The target was a bacterial addiction module toxin of the HicA family.

Target sequence: MPLSGKDMRKLFLEVGYEIDSGGGKGSHWKLKKSGCPTAIVPNHKTLKPGTEHSLKKLLKAAGGKTK

Starting nanobody, numbered sequentially along the chain: QVQLQESGGGLVQAGGSLRLSCAASERTFSDYSVGWFRQGPGKEREFAAAIMALSGRTYYADSVKGRFTISRDNDKNTVYLQMNSLKPDDTAVYYCAAGDPGYSINSFKLGKADYWGQGTQVTVSS

Predicted complex (target, then binder):
């Protein structure tokens, strides 16, 4: 089952990302964590499979860092 | 509403072990990130350990890393803190806290949580 954008955002928040200034606006959240690439999470009820795959890959890499 | 009850505290000699439990009466407890915080005599409350709601990732304060293990049993609505190799500096009231998964781990570590237990005393003697 594909994740929602809100669920994906929560997963990034759990690994130390924060919503960047202007977060919660419009169609996307911009999430940042020092030393990690910026994550752009669409505010969709169901993420497209390619988007979900790319974000899960980023999430896995970021979750392996202490900071 | 979630009500949290800590148990398992007590007096233990340095080098000993204790397991703390945080039990909730609510079926939705599994939806929350859960953490243990502690407040030693004359000190401010500090983060000790957390287990995150969605990912199940665990986090530990540097002072307890390698000695404490947090775990979760969703069937029993309970989160545990296994405390090994206890030191006198671990003496504190230990609080269980539950927070919305929409909070970041950084905010949760600073004590942003929706529900708090009343605490259980852990005393480590030399």
């Amino acid at each position: 089952m594909p994740l929602s954008g809100k669920d994906m955002r929560k997963l990034f928040l759990e690994v130390g990302y924060e919503i960047d200034s202007g977060g919660g606006k419009g169609s996307h959240w911009k999430l940042k964590k020092s030393g990690c690439p910026t994550a752009i999470v669409p505010n969709h009820k169901t993420l497209k499979p390619g988007t979900e795959h790319s974000l899960k890959k980023l999430l896995k890499a970021a979750g392996g860092k202490t900071k | 509403q979630v009500q949290l009850q800590e148990s398992g505290g007590g007096l233990v000699q340095a080098g000993g072990s204790l397991r703390l439990s945080c039990a909730a009466s609510e079926r939705t407890f599994s939806d929350y990130s859960v953490g243990w915080f502690r407040q030693g005599p004359g000190k401010e409350r500090e983060f000790a350990a957390a287990i995150m709601a969605l990912s199940g990732r665990t986090y530990y304060a540097d002072s307890v890393k390698g000695r404490f293990t947090i775990s979760r049993d969703n069937d029993k609505n309970t989160v545990y803190l296994q405390m090994n190799s206890l030191k006198p500096d671990d003496t504190a009231v230990y609080y269980c806290a539950a927070g919305d998964p929409g909070y970041s781990i950084n905010s949760f570590k600073l004590g942003k949580a929706d529900y708090w237990g009343q605490g259980t005393q852990v005393t480590v003697s030399s």

All structures and effects on binding described here were computed, and none was measured.

The first step, p.Pro101Val in the binder's CDR3, rendered it far less sticky toward the target in the prediction. Proline had only grazed the target's Lys10 and Glu14, and the valine variant could not be placed reliably. Such light contacts did not explain the loss, though a branched side chain may have suited the loop poorly. The starting design remained the incumbent, the best so far.

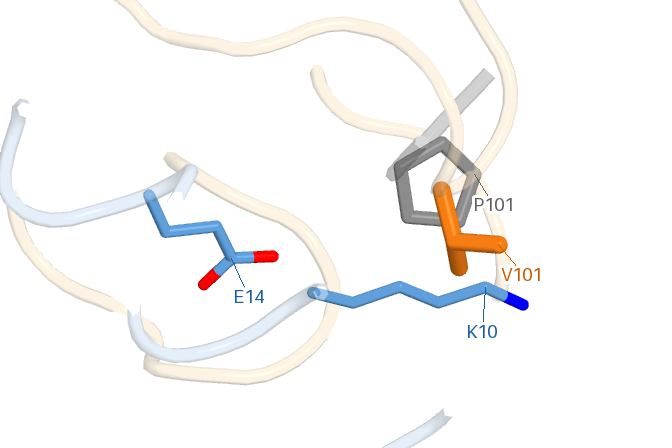
The p.Pro101Val variant is laid onto the earlier pose near target Lys10 and Glu14, with the old side chain gray, the new one orange and target residues blue. Throughout, dashed lines are the polar contacts of just the one model drawn; a bond that most other predictions lack is treated as absent in the text.

For p.Ser55Thr in CDR2, the computed outcome against the incumbent was strongly negative for binding. Serine had hydrogen-bonded to the target's Glu14 through both backbone and side chain. Threonine retained the hydroxyl and added only a methyl group, yet no dependable complex emerged. The methyl may have been hard to accommodate among these particular neighbors.

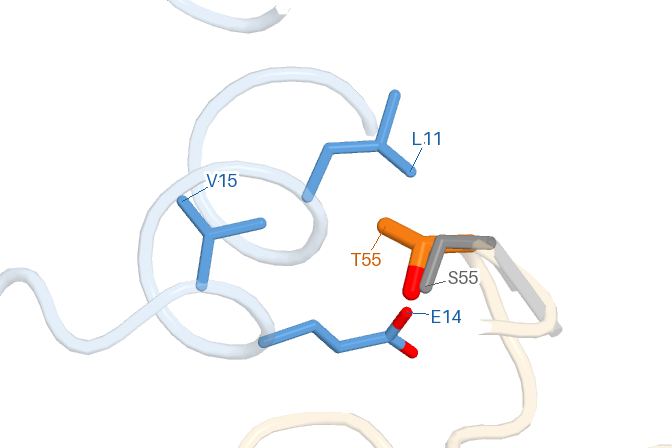
The p.Ser55Thr variant is laid onto the earlier pose beside target Leu11, Glu14 and Val15.

With p.Ser55Thr and p.Tyr103Lys together, the binder was expected to bind much less avidly. The aromatic ring at CDR3 position 103 had only brushed the target's Leu13, and exchanging it for a flexible, positive side chain did not rescue the threonine variant. Its placement stayed uncertain.

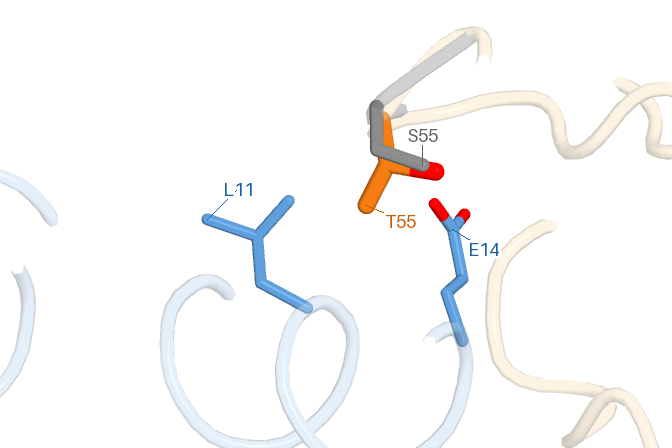
The p.Ser55Thr substitution is overlaid on the earlier pose with target Leu11 and Glu14.

The predicted affinity of the p.Gly99Arg variant came out about even with the incumbent. Neither residue at this CDR3 position made lasting contact with the target. Further along the loop, the binder's Ser104 gained a hydrogen bond to the backbone of target Tyr17 and stopped resting against Leu13, perhaps an even trade. The substitution was not kept.

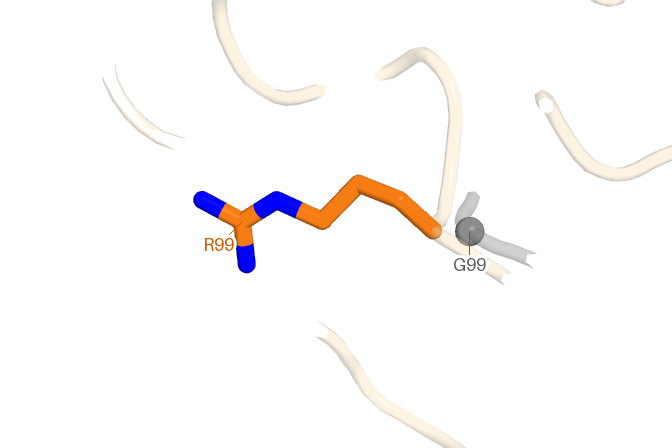
The p.Gly99Arg substitution is shown, with no target residue near enough to draw.

The variant combining p.Ser55Thr, p.Pro101Ala and p.Leu110Arg was predicted to bind far less strongly, and it had no trustworthy position on the target. In CDR3, Pro101 had made only glancing contact and Leu110 nothing persistent. Since the threonine had produced a similar result alone, this step said little about either companion.

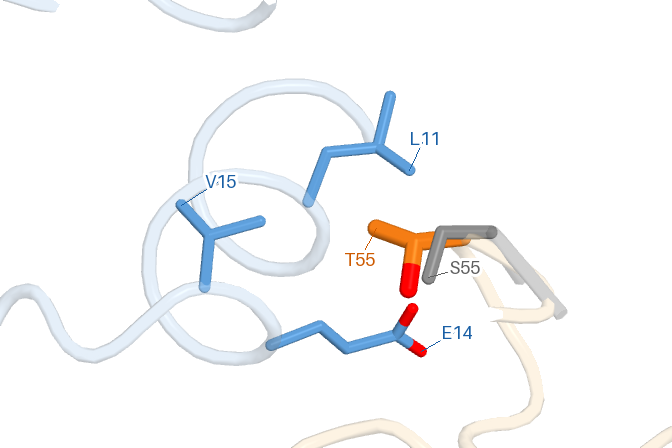
The p.Ser55Thr substitution is overlaid on the earlier pose near target Leu11, Glu14 and Val15.

Combining p.Ser55Thr, p.Arg57Ala and p.Gly99Arg made the modelled binder much less sticky. In CDR2, Arg57 had lain against the target's Val15 and Gly63 and hydrogen-bonded to the Gly63 backbone, a reach that alanine lacked. The new complex was too uncertain to read, and the starting design stayed in place.

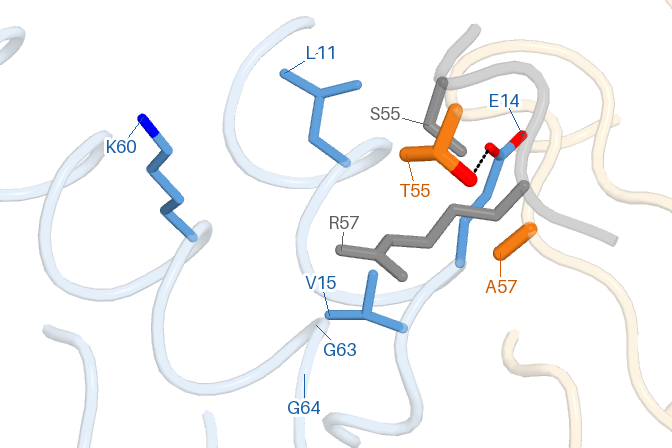
The p.Ser55Thr and p.Arg57Ala substitutions appear with target Leu11, Glu14, Val15, Lys60, Gly63 and Gly64.

Computed on its own against the incumbent, p.Arg57Ala was negative for binding. Alanine made no consistent contact with the target, giving up the arginine's hold on Val15 and Gly63. With serine at binder position 55, the long side chain had apparently been useful, offering both a nonpolar stem and a hydrogen-bonding tip.

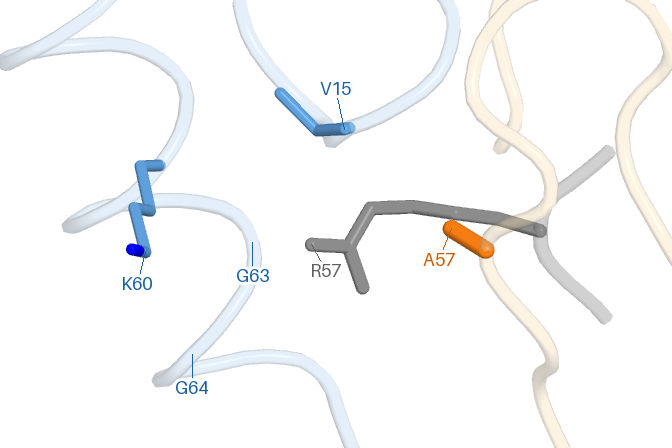
The p.Arg57Ala substitution appears with target Val15, Lys60, Gly63 and Gly64.

With p.Ser55Thr, p.Arg57Ala and p.Tyr103Lys together, the model suggested more avid binding, and this variant became the incumbent. Thr55 preserved serine's hydrogen bonds to target Glu14 while also nestling against Leu11 and Glu14. Ala57 just reached the target's Thr66, against which the binder's Tyr59 now settled, and Lys103 skimmed Leu13 and Glu14.

Each substitution had already appeared in a losing variant, so the gain seemed to depend on the combination. Shortening residue 57 may have let the threonine fit. That pair had fared badly alongside Arg99 and Tyr103, however, so the lysine may also have mattered.

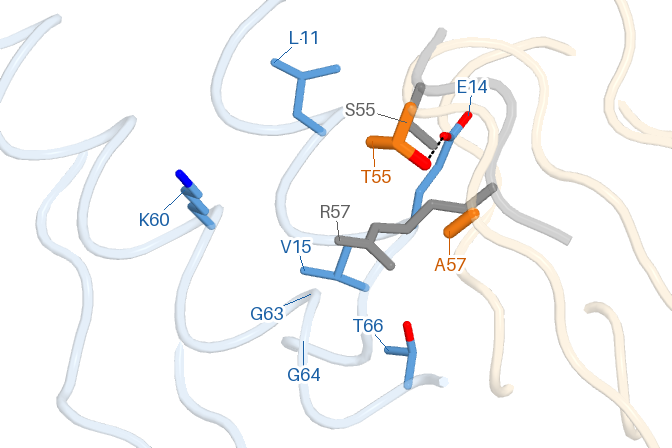
The p.Ser55Thr and p.Arg57Ala substitutions appear with target residues including Leu11, Glu14, Val15 and Thr66.

The computed affinity of the variant carrying p.Thr55Ser, p.Ala57Thr and p.Lys103Tyr came out far behind the new incumbent. Serine still hydrogen-bonded to target Glu14 but lacked threonine's close fit against it and Leu11. Thr57 merely grazed the target's Lys65, Tyr103 made the same faint contacts as lysine, and the binder's Tyr59 lost its seat on Thr66. The lost packing offered a plausible explanation, though no substitution was isolated.

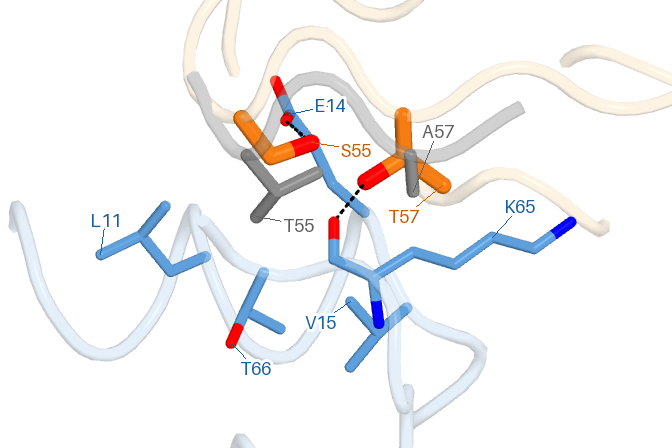
The p.Thr55Ser and p.Ala57Thr substitutions appear with target Leu11, Glu14, Val15, Lys65 and Thr66.

A variant with p.Leu54Arg, p.Gly102Ser and p.Ser104Trp was expected to bind far less strongly and could not be docked with any certainty. In CDR2, Leu54 had covered the target's Lys10, Leu11 and Glu14, so arginine brought positive charge to a greasy patch beside a lysine. In CDR3, serine added a side chain where glycine had skirted the helix, and tryptophan replaced a small hydroxyl bonded to target Glu18. Any of these could have been disruptive.

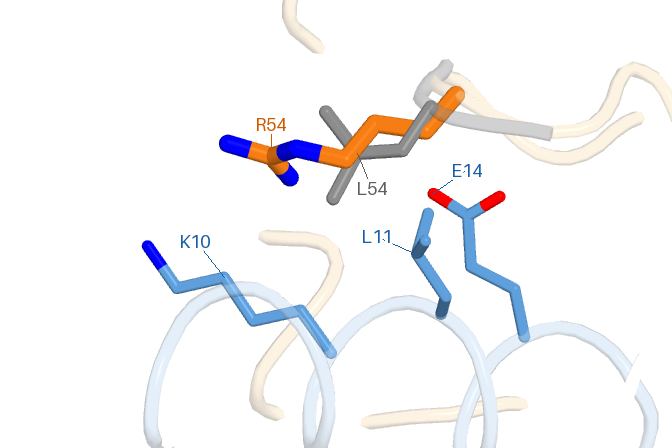
The p.Leu54Arg substitution appears with target Lys10, Leu11 and Glu14.

Together, p.Leu54Val, p.Tyr59Leu and p.Gly102Glu left the binder far less sticky in the prediction. The shorter valine kept leucine's contacts with target Leu11 and Glu14 but no longer lay against Lys10. In CDR2, Leu59 lacked tyrosine's hydrogen bond to the Glu14 backbone and hardly reached Thr66. Glu102 did form salt bridges with the target's Arg9 and Lys10, but exposed charge pairs compete with water and may have repaid little of what was lost.

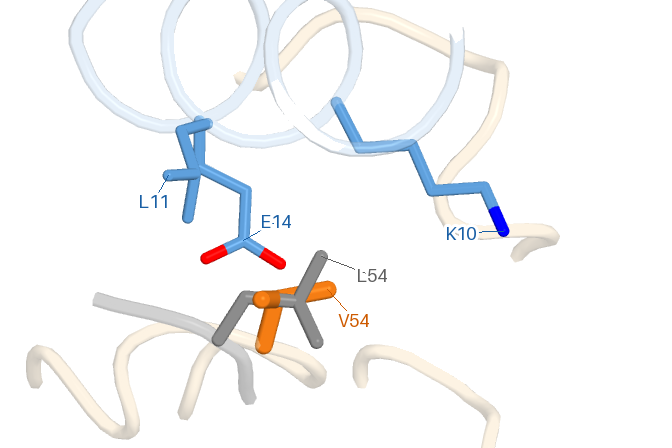
The p.Leu54Val substitution appears with target Lys10, Leu11 and Glu14.

For p.Ser104Gly, p.Ile105Phe and p.Asn106Gln, the computed outcome was strongly negative, with no credible bound arrangement. In the incumbent, Ser104 and Asn106 had hydrogen-bonded to target Glu18, and Asn106 also to the Gly16 backbone. Between them, Ile105 had bonded backbone to backbone with Leu13 while leaning on Glu14. Removing a hydroxyl, adding a ring and lengthening an amide all at once probably spoiled this closely spaced CDR3 network.

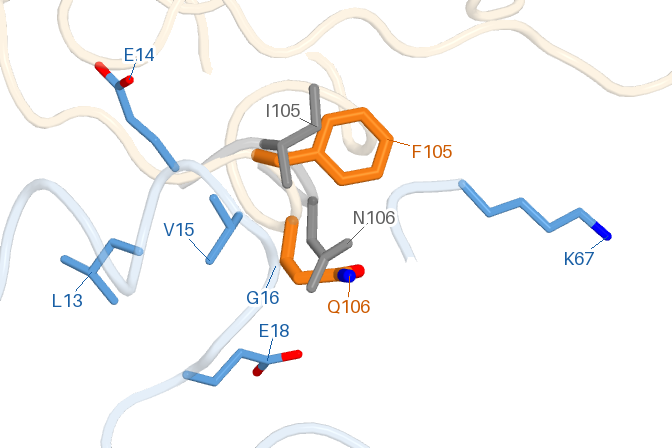
The p.Ile105Phe and p.Asn106Gln substitutions appear with target residues including Leu13, Glu14, Gly16 and Glu18.

With p.Met52Glu and p.Ser104Gln, the binder was predicted to bind much less avidly, and its position was unresolved. In CDR2, Met52 had rested against the target's Glu14, where another glutamate would be expected to meet repulsion. Glutamine could still donate a hydrogen bond but may have been too long to engage target Glu18 as serine had.

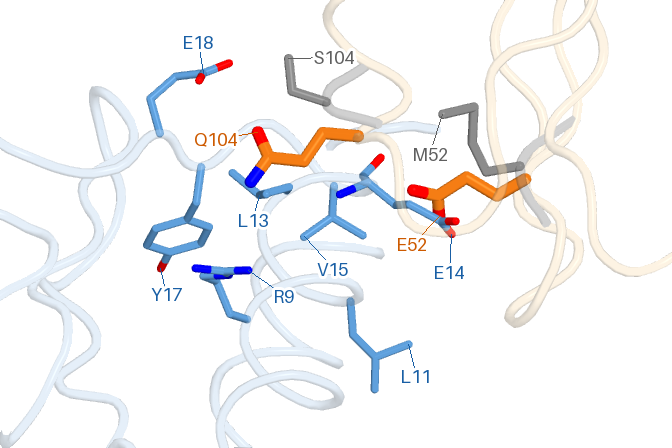
The p.Met52Glu and p.Ser104Gln variant is laid onto the earlier pose with target residues including Leu13, Glu14 and Glu18.

The modelled affinity of the p.Leu110Arg variant came out roughly level with the incumbent. Neither side chain engaged the target consistently, which probably explained why so large a chemical change mattered so little. Leucine was retained.

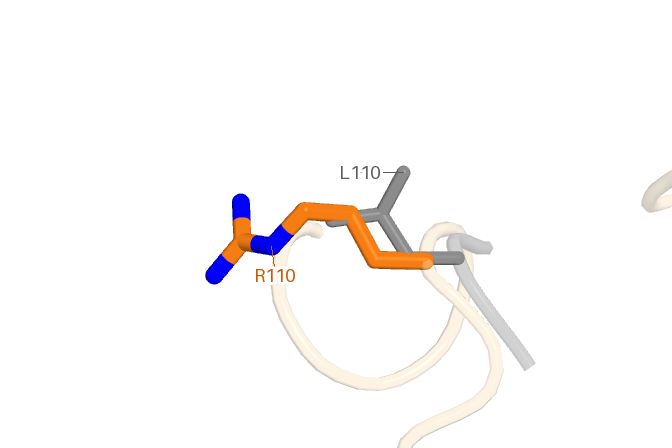
The p.Leu110Arg substitution is shown, with no target residue within drawing range.

The variant with p.Gly102Tyr and p.Lys103Asn was computed to bind far less strongly and yielded no reliable complex. Both original residues had touched the target only lightly, around Leu13 and Glu14. Every replacement of Gly102 had now accompanied a large loss, hinting that the loop needed glycine's small size or flexibility, although other substitutions had always come along.

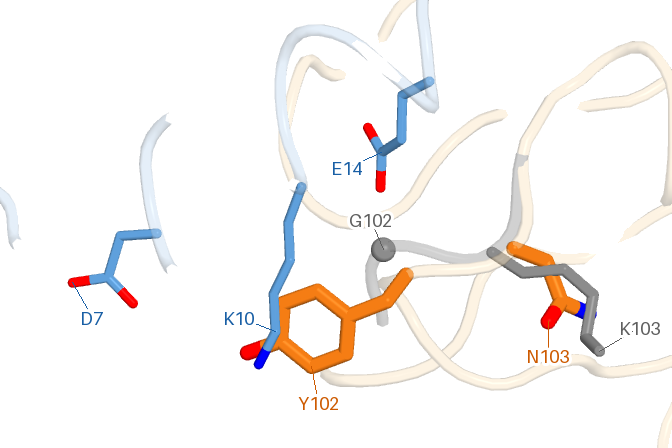
The p.Gly102Tyr and p.Lys103Asn variant is laid onto the earlier pose near target Asp7, Lys10 and Glu14.

In the model, p.Thr58Ile with p.Pro101Ala rendered the binder stickier, and both were carried forward. In CDR2, Ile58 only brushed target Thr66, as threonine had, while Ala101 lightly met Lys10 and Glu14. The clearer change was next door, where the binder's Gly102 gained a backbone hydrogen bond to Glu14. Removing the proline ring may have let the loop adjust, but valine had not helped there in the starting design, and the isoleucine's share was unknown.

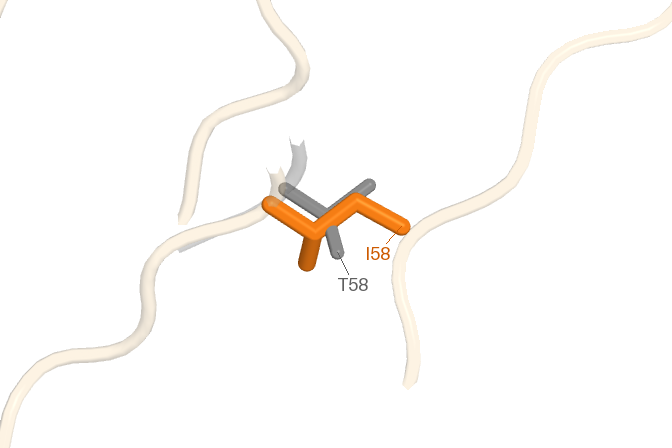
The p.Thr58Ile substitution is shown, with no target residue close enough to include.

Computed against this incumbent, p.Gly99Arg was positive for binding and was adopted. Arginine again made no sustained contact with the target, and the binder's Ala53 even lost its backbone hydrogen bond to Glu14, so the contacts did not explain the gain. A substitution that had been neutral in the starting design now helped, possibly through the shape of CDR3.

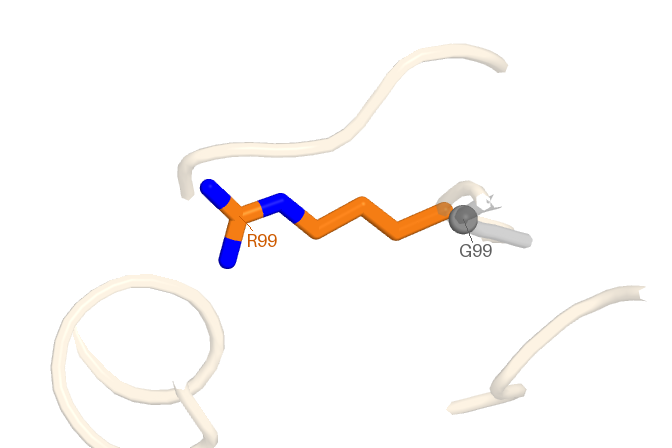
The p.Gly99Arg substitution is shown without target residues, none being close enough.

With p.Ala57Val and p.Tyr59Arg, the binder was expected to bind about as before. Valine sat against target Val15, which alanine had only grazed. Arg59 kept the contact with Thr66 and traded tyrosine's hydrogen bond to the Glu14 backbone for bonds to the backbones of Gly63 and Lys65, but it also approached the target's positively charged Lys33. Gains and costs may have cancelled, and the incumbent stood.

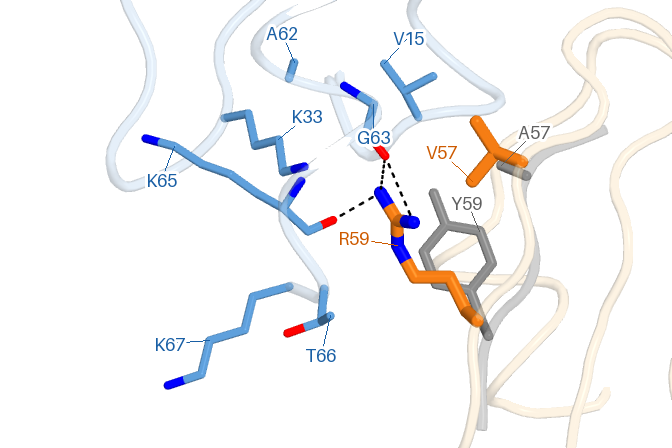
The p.Ala57Val and p.Tyr59Arg substitutions appear with target residues including Val15, Lys33, Gly63, Lys65 and Thr66.

The predicted affinity of the variant with p.Thr55Ser, p.Ala101Pro and p.Asn106Arg came out behind. Serine gave up threonine's packing against target Leu11, Glu14 and Val15, and the binder's Leu54 also slipped off Leu11. Proline grazed Glu14 much as alanine had. Arg106 formed a salt bridge with target Glu18 but lacked asparagine's hydrogen bond to the Gly16 backbone. The new charge pair apparently could not offset the looser fit.

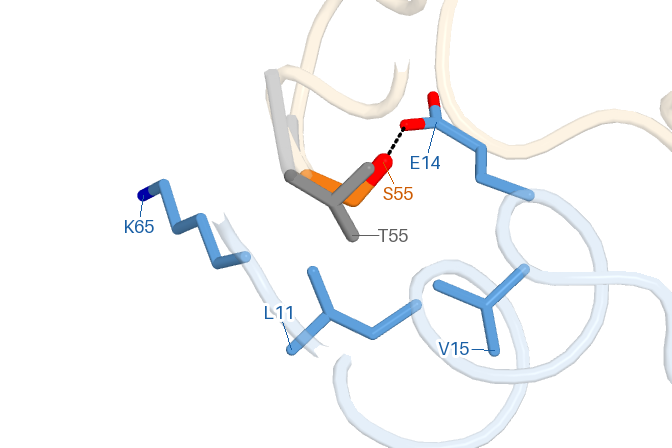
The p.Thr55Ser substitution appears with target Leu11, Glu14, Val15 and Lys65.

The best design overall therefore carried p.Ser55Thr, p.Arg57Ala, p.Thr58Ile, p.Gly99Arg, p.Pro101Ala and p.Tyr103Lys. It was predicted to bind far better than the starting nanobody, through a confidently modelled interface.

Final sequence: QVQLQESGGGLVQAGGSLRLSCAASERTFSDYSVGWFRQGPGKEREFAAAIMALTGAIYYADSVKGRFTISRDNDKNTVYLQMNSLKPDDTAVYYCAARDAGKSINSFKLGKADYWGQGTQVTVSS

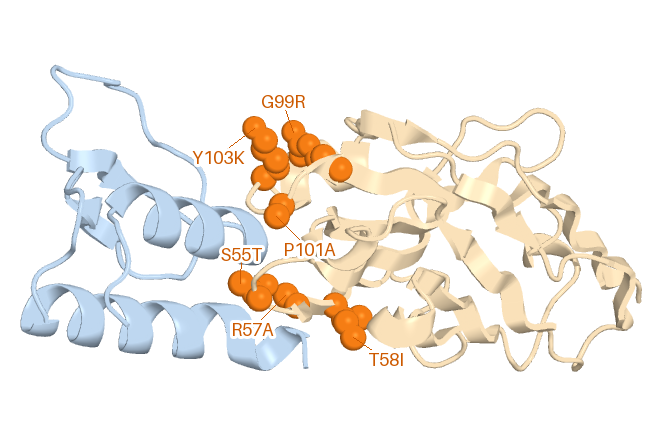
The whole final complex is shown with the target pale blue, the binder pale orange and side chains that differ from the start as orange spheres.

The predictions favored a binder that surrounded Glu14 on the target's Lys10 to Val15 helical stretch and extended to Gly16 and Glu18 in the following loop. In CDR2, that meant nonpolar Met52 and Leu54 against the helix, Thr55 supplying both a hydroxyl and a methyl, and Tyr59 linking the Glu14 backbone to target Thr66. Threonine was favored only in the company of a small residue 57 and Lys103. In CDR3, the preferred residues were Gly102 and Ile105, with backbone hydrogen bonds to target Glu14 and Leu13 respectively, and short, polar Ser104 and Asn106 facing Glu18. Ile58, Arg99 and Ala101 accompanied gains with little or no direct contact.

The predictions argued against charge at binder positions 52 and 54, larger side chains at 102 and 104 to 106, and trading close packing or backbone hydrogen bonds for salt bridges. Those cautions came from combined substitutions, so each was tentative, and the same substitution could fare quite differently once the rest of the binder had changed.